Biochemist: The site on this glutathione transferase from Caenorhabditis auriculariae mixes hydrocarbon surface with charged and polar groups, so a binder must displace water without stranding hydrogen-bonding partners. We start from a 64-residue minibinder with three helices.

Target: MVHYKLIYFNSRGYAETARQLFALAEVEYEDIRFEHQGPEWPKLKPNTPFGQVPLLEVDGKQIPQSLAITRYLANKFGYAGKSDEDKAWADAFADQIKDLIILFGPYHIAKHAGKSADELSAILKDSVRPGLEQFYTIIAKYLKQSKSGFLLDSGITYPDLILAELTTIIDNVDPIDKSKHPELFEHQNKVRSIPQIKKWIEKRPVTEN

Starting binder: MSDEKKLKFFKYAYEAAAKFKDTMTDEEREEFDYLKEEVLEKGNITSSKVEAMQFLALELYDEQ

The two are predicted to dock like this:
């Protein structure tokens, strides 16, 4: 029996998709969480492959990088796509989502620096919203074309889990107009209605992020 | 982006990264000190230096 340990901060963040893959697969793991500003991270950081978390341990062997961890688990549990083409498209969607998350960088930096709500709003308007609207248009196209209600016709794959979490993250930062972009919420609802995901969301720690 | 806006975003990233000086590796601290000197002390502001400080700040924070 393989022993899994997932190591991250006490937040959804970059570890949540891996947690939901474990939930979907009904595979036991240790969900290790430490406080961002606590004493644990400075002690751990120098002993990690890239100075980063999340970190997945598989029988004590470390795998770094959130998307590498997610792809590893998705392939192992059967949520990475059926065909080579599906696997490539799942990875393409995941990479598109990562590109969008990068657009939020200046906003998150300003927030961590303690800037005013007016300054944060200006950054969203100027640096983030144009990319958000383009992303909504692109994702809506693929969700409308889909025969499964997920990003790929063959059924749920790991980028669906990332997208459902991203919808909440975006909505908390810059509320999404549901009348203009209903597909994102319909998709999120479909993902979160999966029994194993629903049970996990109901029992997981409540965190700000 | 104007040099005025570049400096604004650089200072935000600098302030964010500076909160985590105690967790920096020697390599990260060297990069932090280099960018601080070039931009804040010498006035050598470029888009690539703004991006480098932003990347450092986000990596140190880990909540992205």
């Amino acid at each position: 029996m393989v022993h899994y340990k997932l190591i991250y901060f006490n937040s959804r963040g970059y570890a949540e998709t891996a947690r939901q893959l474990f939930a979907l697969a009904e595979v036991e793991y240790e969900d290790i969480r430490f406080e961002h500003q606590g004493p644990e991270w400075p002690k751990l950081k120098p002993n990690t492959p890239f100075g980063q978390v999340p970190l997945l341990e598989v029988d004590g062997k470390q795998i770094p990088q959130s998307l590498a961890i997610t792809r590893y688990l998705a392939n192992k549990f059967g949520y990475a796509g059926k065909s080579d083409e599906d696997k490539a498209w799942a990875d393409a969607f995941a990479d598109q989502i990562k590109d969008l998350i990068i657009l939020f960088g200046p906003y998150h930096i300003a927030k961590h620096a303690g800037k005013s709500a007016d300054e944060l709003s200006a950054i969203l308007k100027d640096s983030v919203r144009p990319g958000l609207e383009q992303f909504y248009t692109i994702i809506a196209k693929y969700l409308k074309q889909s025969k499964s209600g997920f990003l790929l016709d063959s059924g749920i794959t790991y980028p669906d889990l990332i997208l459902a979490e991203l919808t909440t993250i975006i909505d908390n930062v810059d509320p999404i107009d549901k009348s203009k972009h209903p597909e994102l919420f319909e998709h999120q609802n479909k993902v979160r209605s999966i029994p194993q995901i629903k049970k996990w969301i109901e029992k997981r720690p409540v965190t700000e992020n | 982006m104007s040099d005025e806006k570049k400096l604004k975003f650089f200072k935000y990233a600098y302030e964010a990264a500076a909160k985590f000086k105690d967790t920096m590796t020697d390599e990260e601290r060297e990069e932090f000190d280099y960018l601080k000197e070039e931009v804040l002390e010498k006035g050598n502001i470029t888009s690539s230096k703004v991006e480098a400080m932003q990347f450092l700040a986000l990596e140190l924070y880990d909540e992205q």

Structural biologist: All the structures and binding effects we discuss are computed, not measured.

Biochemist: Take Q to S at position 54, in the binder's third helix, where glutamine rests against target I109. What happens to affinity?

Structural biologist: Predicted affinity falls, and no reliable pose emerges. Serine may be too short to cover I109. The baseline, our best design so far, remains the starting sequence.

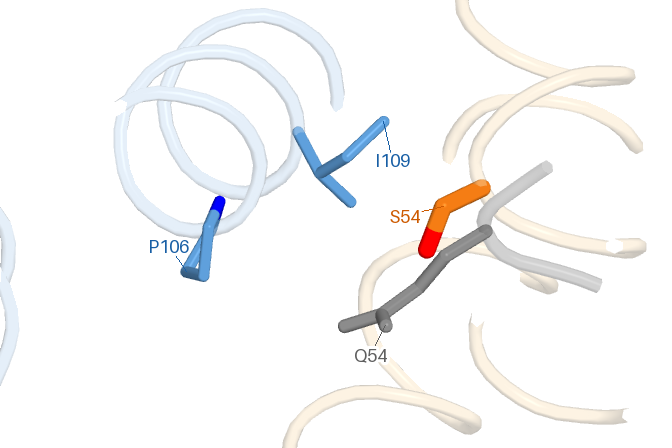
Q to S at position 54 near target P106 and I109, with the old side chain gray, the new orange and the target blue. Throughout, dashed lines are the polar contacts of just the one model drawn; the text follows the consensus of the predictions, so the two can differ.

Biochemist: In the same helix, E59 hydrogen-bonds to target Q52. Which way does binding move with E to R at position 59?

Structural biologist: Sharply upward, in the prediction. Arginine lies against Q52 and hydrogen-bonds to the target's F50 backbone, while binder A16 gains contact with target H112. Arginine's reach and hydrogen-bond donors probably suit this loop. This becomes the baseline.

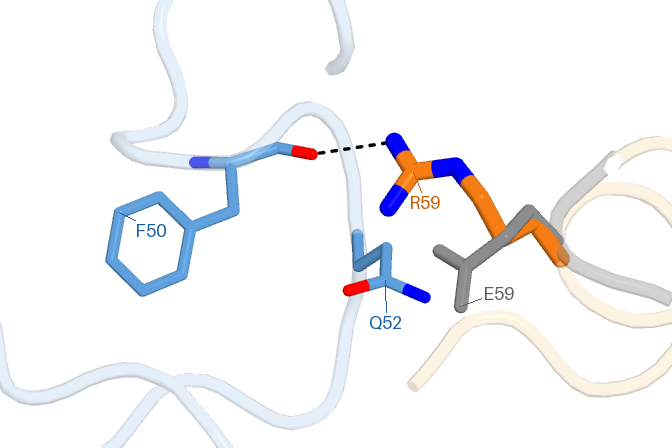
E to R at position 59, with target F50 and Q52.

Biochemist: E41, in the second helix, has no stable target contact. Does the binder attach better with E to D at position 41?

Structural biologist: No, it is predicted to attach about as before. Aspartate also finds no partner, which may explain the indifference, although binder R59 adds a hydrogen bond to target Q52. The baseline stays.

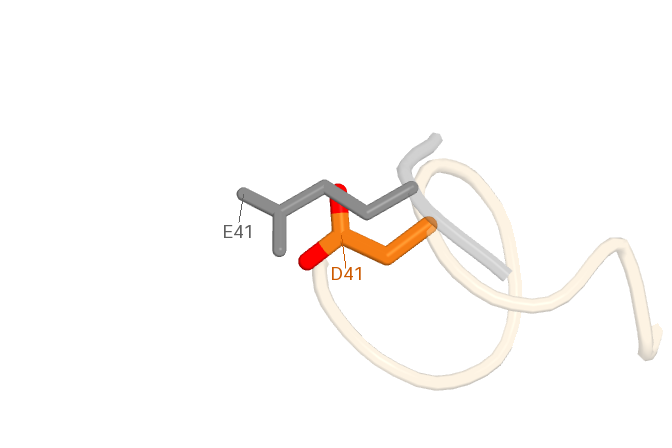
E to D at position 41, with no target residue close enough to draw.

Biochemist: E15, in the first helix, forms a salt bridge with target K115. What is expected of E to Y at position 15?

Structural biologist: Binding is likely much impaired relative to the baseline. The pose is uncertain, but a bulky neutral ring presumably cannot replace the charge pairing. We keep E15.

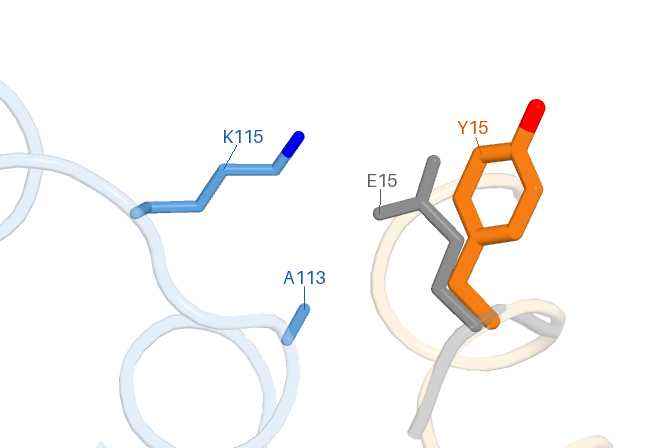
E to Y at position 15, with target A113 and K115.

Biochemist: This round pairs T to V at position 23 with Q to F at position 64. T23, in the first helix, touches target W41 and hydrogen-bonds through its backbone to K45; terminal Q64 leans on target Y14. Is binding affected?

Structural biologist: It seems so: predicted binding improves. V23 keeps both contacts and adds target P42, while F64 nestles among target G13, Y14, I101, L166 and I169. Burying nonpolar surface probably helps, though neither mutation can be credited alone. Both enter the baseline.

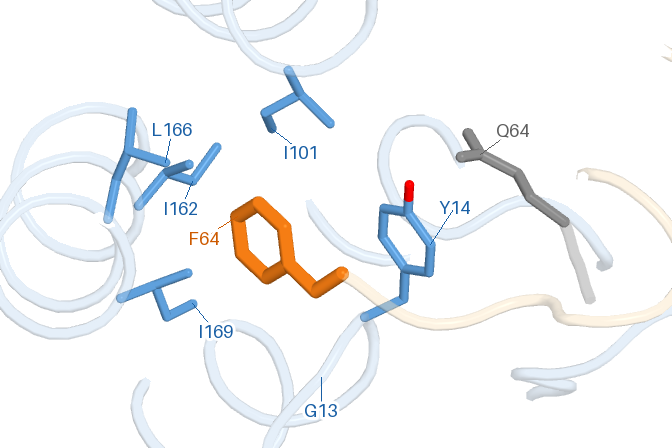
Q to F at position 64, the old binder overlaid on the new pose, with target G13, Y14, I101, I162, L166 and I169.

Biochemist: L60, in the third helix, makes a backbone hydrogen bond to target H36. What does L to A at position 60 do to affinity?

Structural biologist: Computed affinity drops steeply. Alanine has no lasting target contact, and binder D62 stops packing against target Q52. Alanine offers the same backbone, so leucine's side chain may be holding this segment in position. Leucine stays.

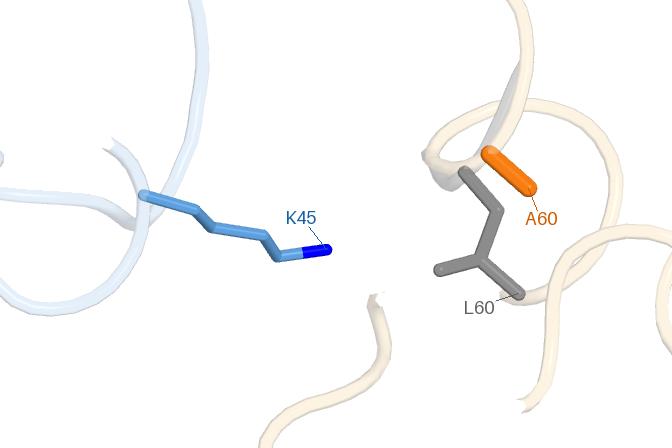
L to A at position 60, with target K45.

Biochemist: E28, in the second helix, forms a salt bridge with target K45. Which direction for E to N at position 28?

Structural biologist: Far downward, as modelled, with no dependable pose. Asparagine is shorter and neutral, and probably cannot hold the lysine as glutamate does. The baseline is unchanged.

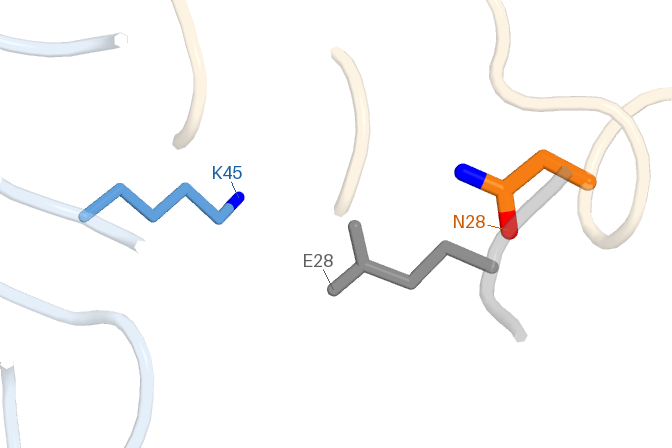
E to N at position 28, with target K45.

Biochemist: Consider Y to V at position 12 with R to E at position 59. Y12, in the first helix, lies against target A110, K115, E119 and I123 and hydrogen-bonds to E119; R59 engages target F50 and Q52. Does this attach better?

Structural biologist: No, it is predicted to attach far less well. V12 touches I109, A110 and K115 but misses E119 and I123, and binder K8 loses its salt bridge to E119. E59 keeps only the Q52 hydrogen bond. Glutamate already fared worse here, so valine's share is unknown. Neither is kept.

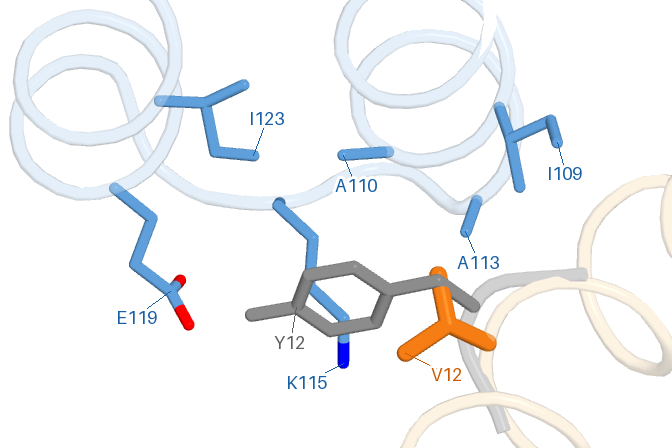
Y to V at position 12, with target I109, A110, A113, K115, E119 and I123.

Biochemist: E63, in the binder's tail, only grazes target Y8, S11, Y14 and N209. What is the outlook for E to K at position 63?

Structural biologist: Binding is likely impaired relative to the baseline. Lysine merely brushes target Y14 and H112, and such faint contacts don't explain the decline. E63 stays.

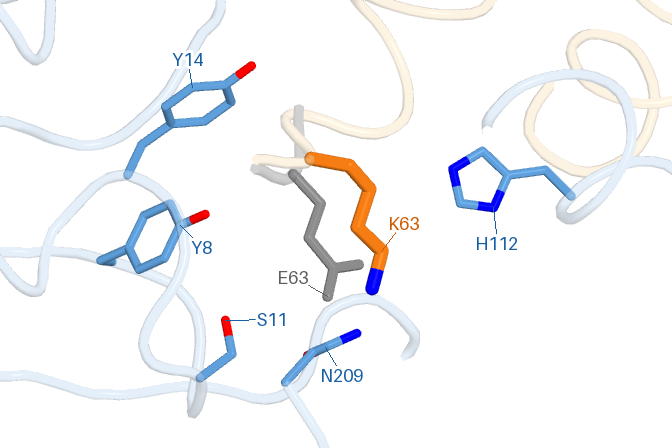
E to K at position 63, with target Y8, S11, Y14, H112 and N209.

Biochemist: Back to L60 and its backbone bond to target H36. Does L to Y at position 60 affect binding?

Structural biologist: It appears to: modelled binding weakens. Tyrosine leans on target K45 instead. The tail gains contacts, but binder V23 and R59 lose hydrogen bonds to target K45 and Q52, and Y12 leaves target I123. The ring may reseat the binder less favorably, so leucine remains.

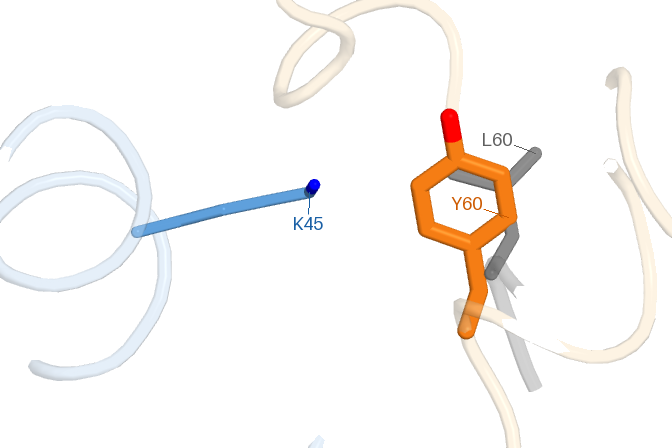
L to Y at position 60, with target K45.

Biochemist: What happens to affinity with E to D at position 28, where glutamate pairs with target K45?

Structural biologist: Predicted affinity falls a long way. The salt bridge survives, but binder F20 loses target H36 and Q37, and V23 loses target W41. Perhaps the shorter acid reaches K45 only by pulling its neighbors out of place. Charge alone looks insufficient, and E28 stays.

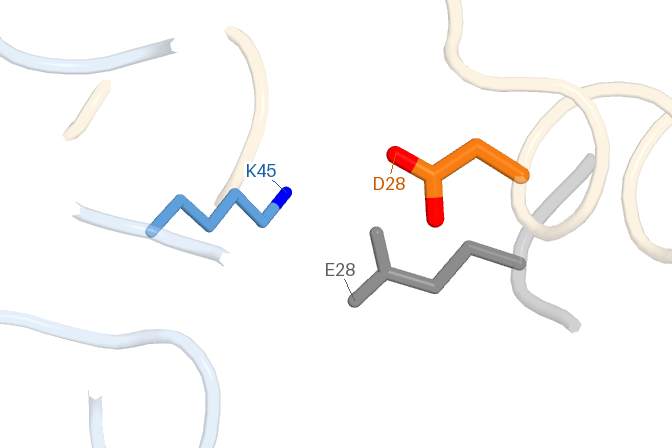
E to D at position 28, with target K45.

Biochemist: In the tail, D62 touches target Q52, bonds to the target's V53 backbone, and bonds through its own backbone to target Y8. Which way with D to I at position 62?

Structural biologist: Downward, by prediction. Isoleucine keeps the Y8 bond and contacts target F9, W41, Q52 and V53. However, the V53 bond goes, as do those from binder R59 to target Q52 and Y61 to target H36. A branched nonpolar group may fit this polar network poorly. We keep aspartate.

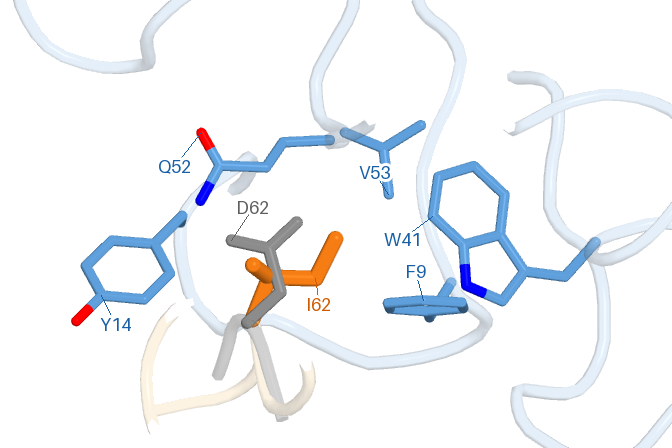
D to I at position 62, with target F9, Y14, W41, Q52 and V53.

Biochemist: F64 sits among target G13, Y14, I101, L166 and I169. Is attachment better after F to N at position 64?

Structural biologist: No, the model has it attaching much less well. The pose shifts: N64 leaves the pocket and makes a backbone hydrogen bond to target Q37, while binder F20 and V23 lose packing. This suggests the ring anchors the tail, so it stays.

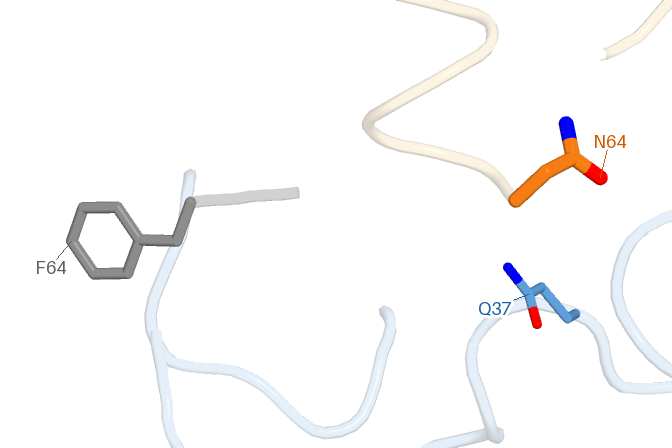
F to N at position 64, the old binder overlaid on the new pose, with target Q37.

Biochemist: And the expected result of D to K at position 62, where aspartate engages target Y8, Q52 and V53?

Structural biologist: Binding is likely comparable to the baseline. Lysine keeps the Y8 bond and Q52 contact, but not the V53 bond. Binder R59 releases Q52, while E63 gains a hydrogen bond to target S11. Neither the negative charge nor the V53 bond seems essential. The baseline stands.

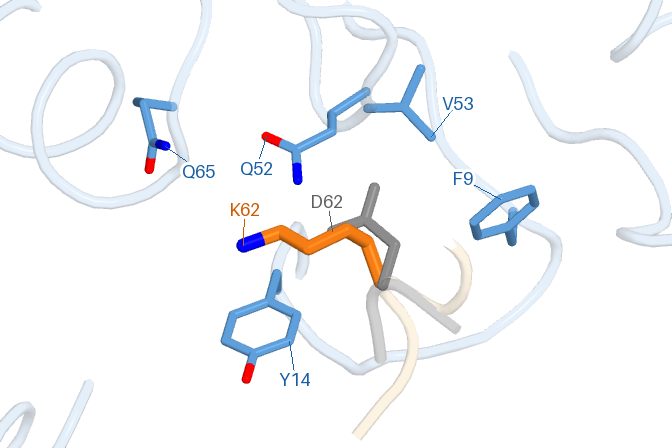
D to K at position 62, with target F9, Y14, Q52, V53 and Q65.

Biochemist: Does T in place of E at position 28, the partner of target K45, alter binding?

Structural biologist: It seems to: predicted binding weakens greatly, and the pose is unreliable. With asparagine and aspartate, this suggests the position needs both length and charge. Glutamate is retained.

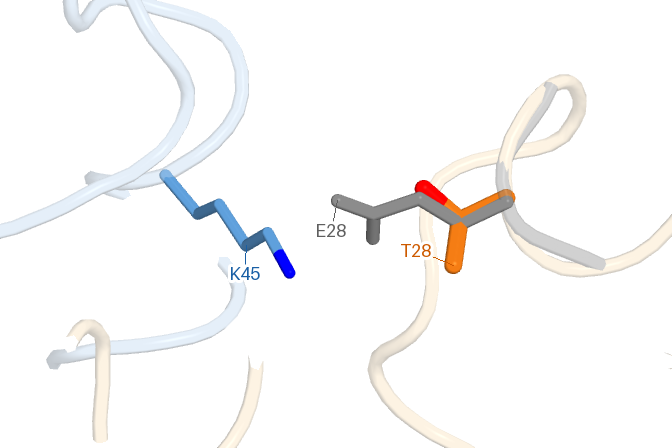
E to T at position 28, the variant overlaid on the earlier pose, with target K45.

Biochemist: Now combine L to T at position 60 with D to M at position 62. L60 bonds to target H36, and D62 engages target Y8, Q52 and V53. What happens to affinity?

Structural biologist: Computed affinity falls sharply. T60 only skims target W41 and K45. M62 keeps the Y8 bond and touches target Y14 and Q52, while binder V23 and R59 lose their bonds to K45 and Q52. Earlier rounds make losing leucine a plausible cause, but the effects can't be separated. Neither is kept.

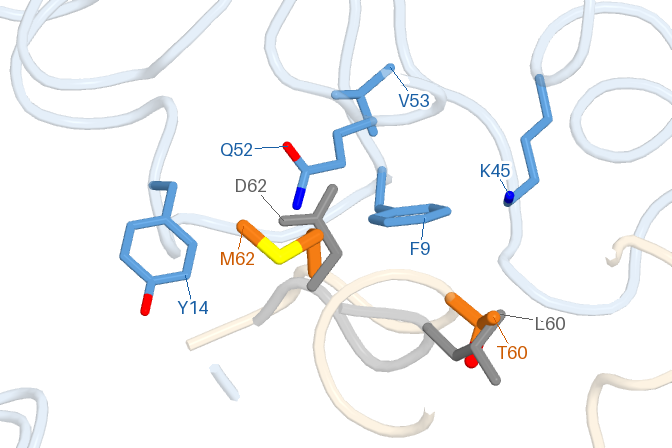
L to T at position 60 and D to M at position 62, with target F9, Y14, K45, Q52 and V53.

Biochemist: F20, in the first helix, presses against target H36 and Q37. Which direction does F to M at position 20 take binding?

Structural biologist: Upward, in the prediction. Methionine hardly meets H36, but binder K19 gains contact with target A113, and D62 and E63 gain hydrogen bonds to target Q52 and H36. A flexible chain may let its neighbors settle better. This becomes the baseline.

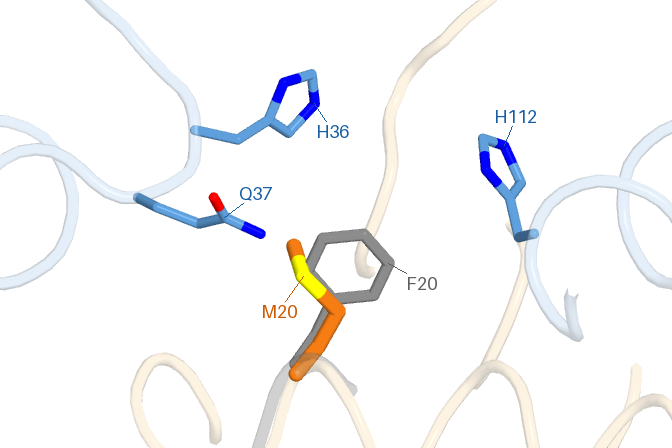
F to M at position 20, with target H36, Q37 and H112.

Biochemist: Which design is best overall?

Structural biologist: The one carrying M20, V23, R59 and F64. It has a confidently modelled interface and is predicted to bind far better than the start.

Final binder: MSDEKKLKFFKYAYEAAAKMKDVMTDEEREEFDYLKEEVLEKGNITSSKVEAMQFLALRLYDEF

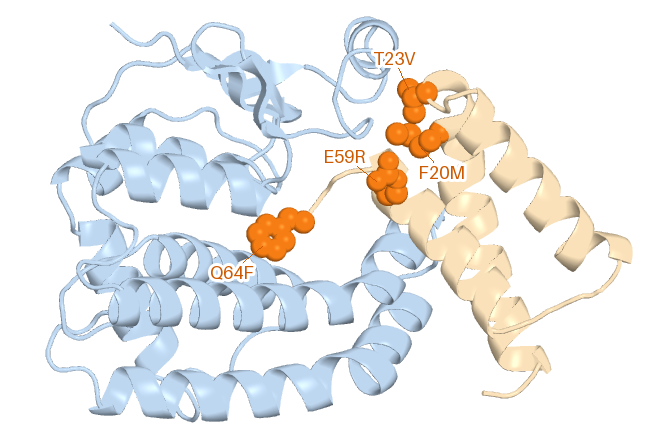
The final complex, target pale blue and binder pale orange, with side chains that differ from the start as orange spheres.

Biochemist: So what does this target want from a binder?

Structural biologist: The predictions favor a large nonpolar group at binder position 64, phenylalanine here, in the pocket lined by target Y14, I101, L166 and I169. They favor arginine at 59 for target F50 and Q52, and glutamates at 15 and 28 for target K115 and K45. Q54 against target I109, L60, E63 and flexible M20 are also preferred. Y12 and V23 make good-looking contacts, but neither is tested alone.

The predictions argue against shortening or neutralizing E28, replacing L60, and putting tyrosine at 15, serine at 54, isoleucine at 62, lysine at 63 or asparagine at 64. Aspartate at 41 and lysine at 62 appear tolerated. Extra contact at one position can come with losses elsewhere, so judge each mutation across the whole interface.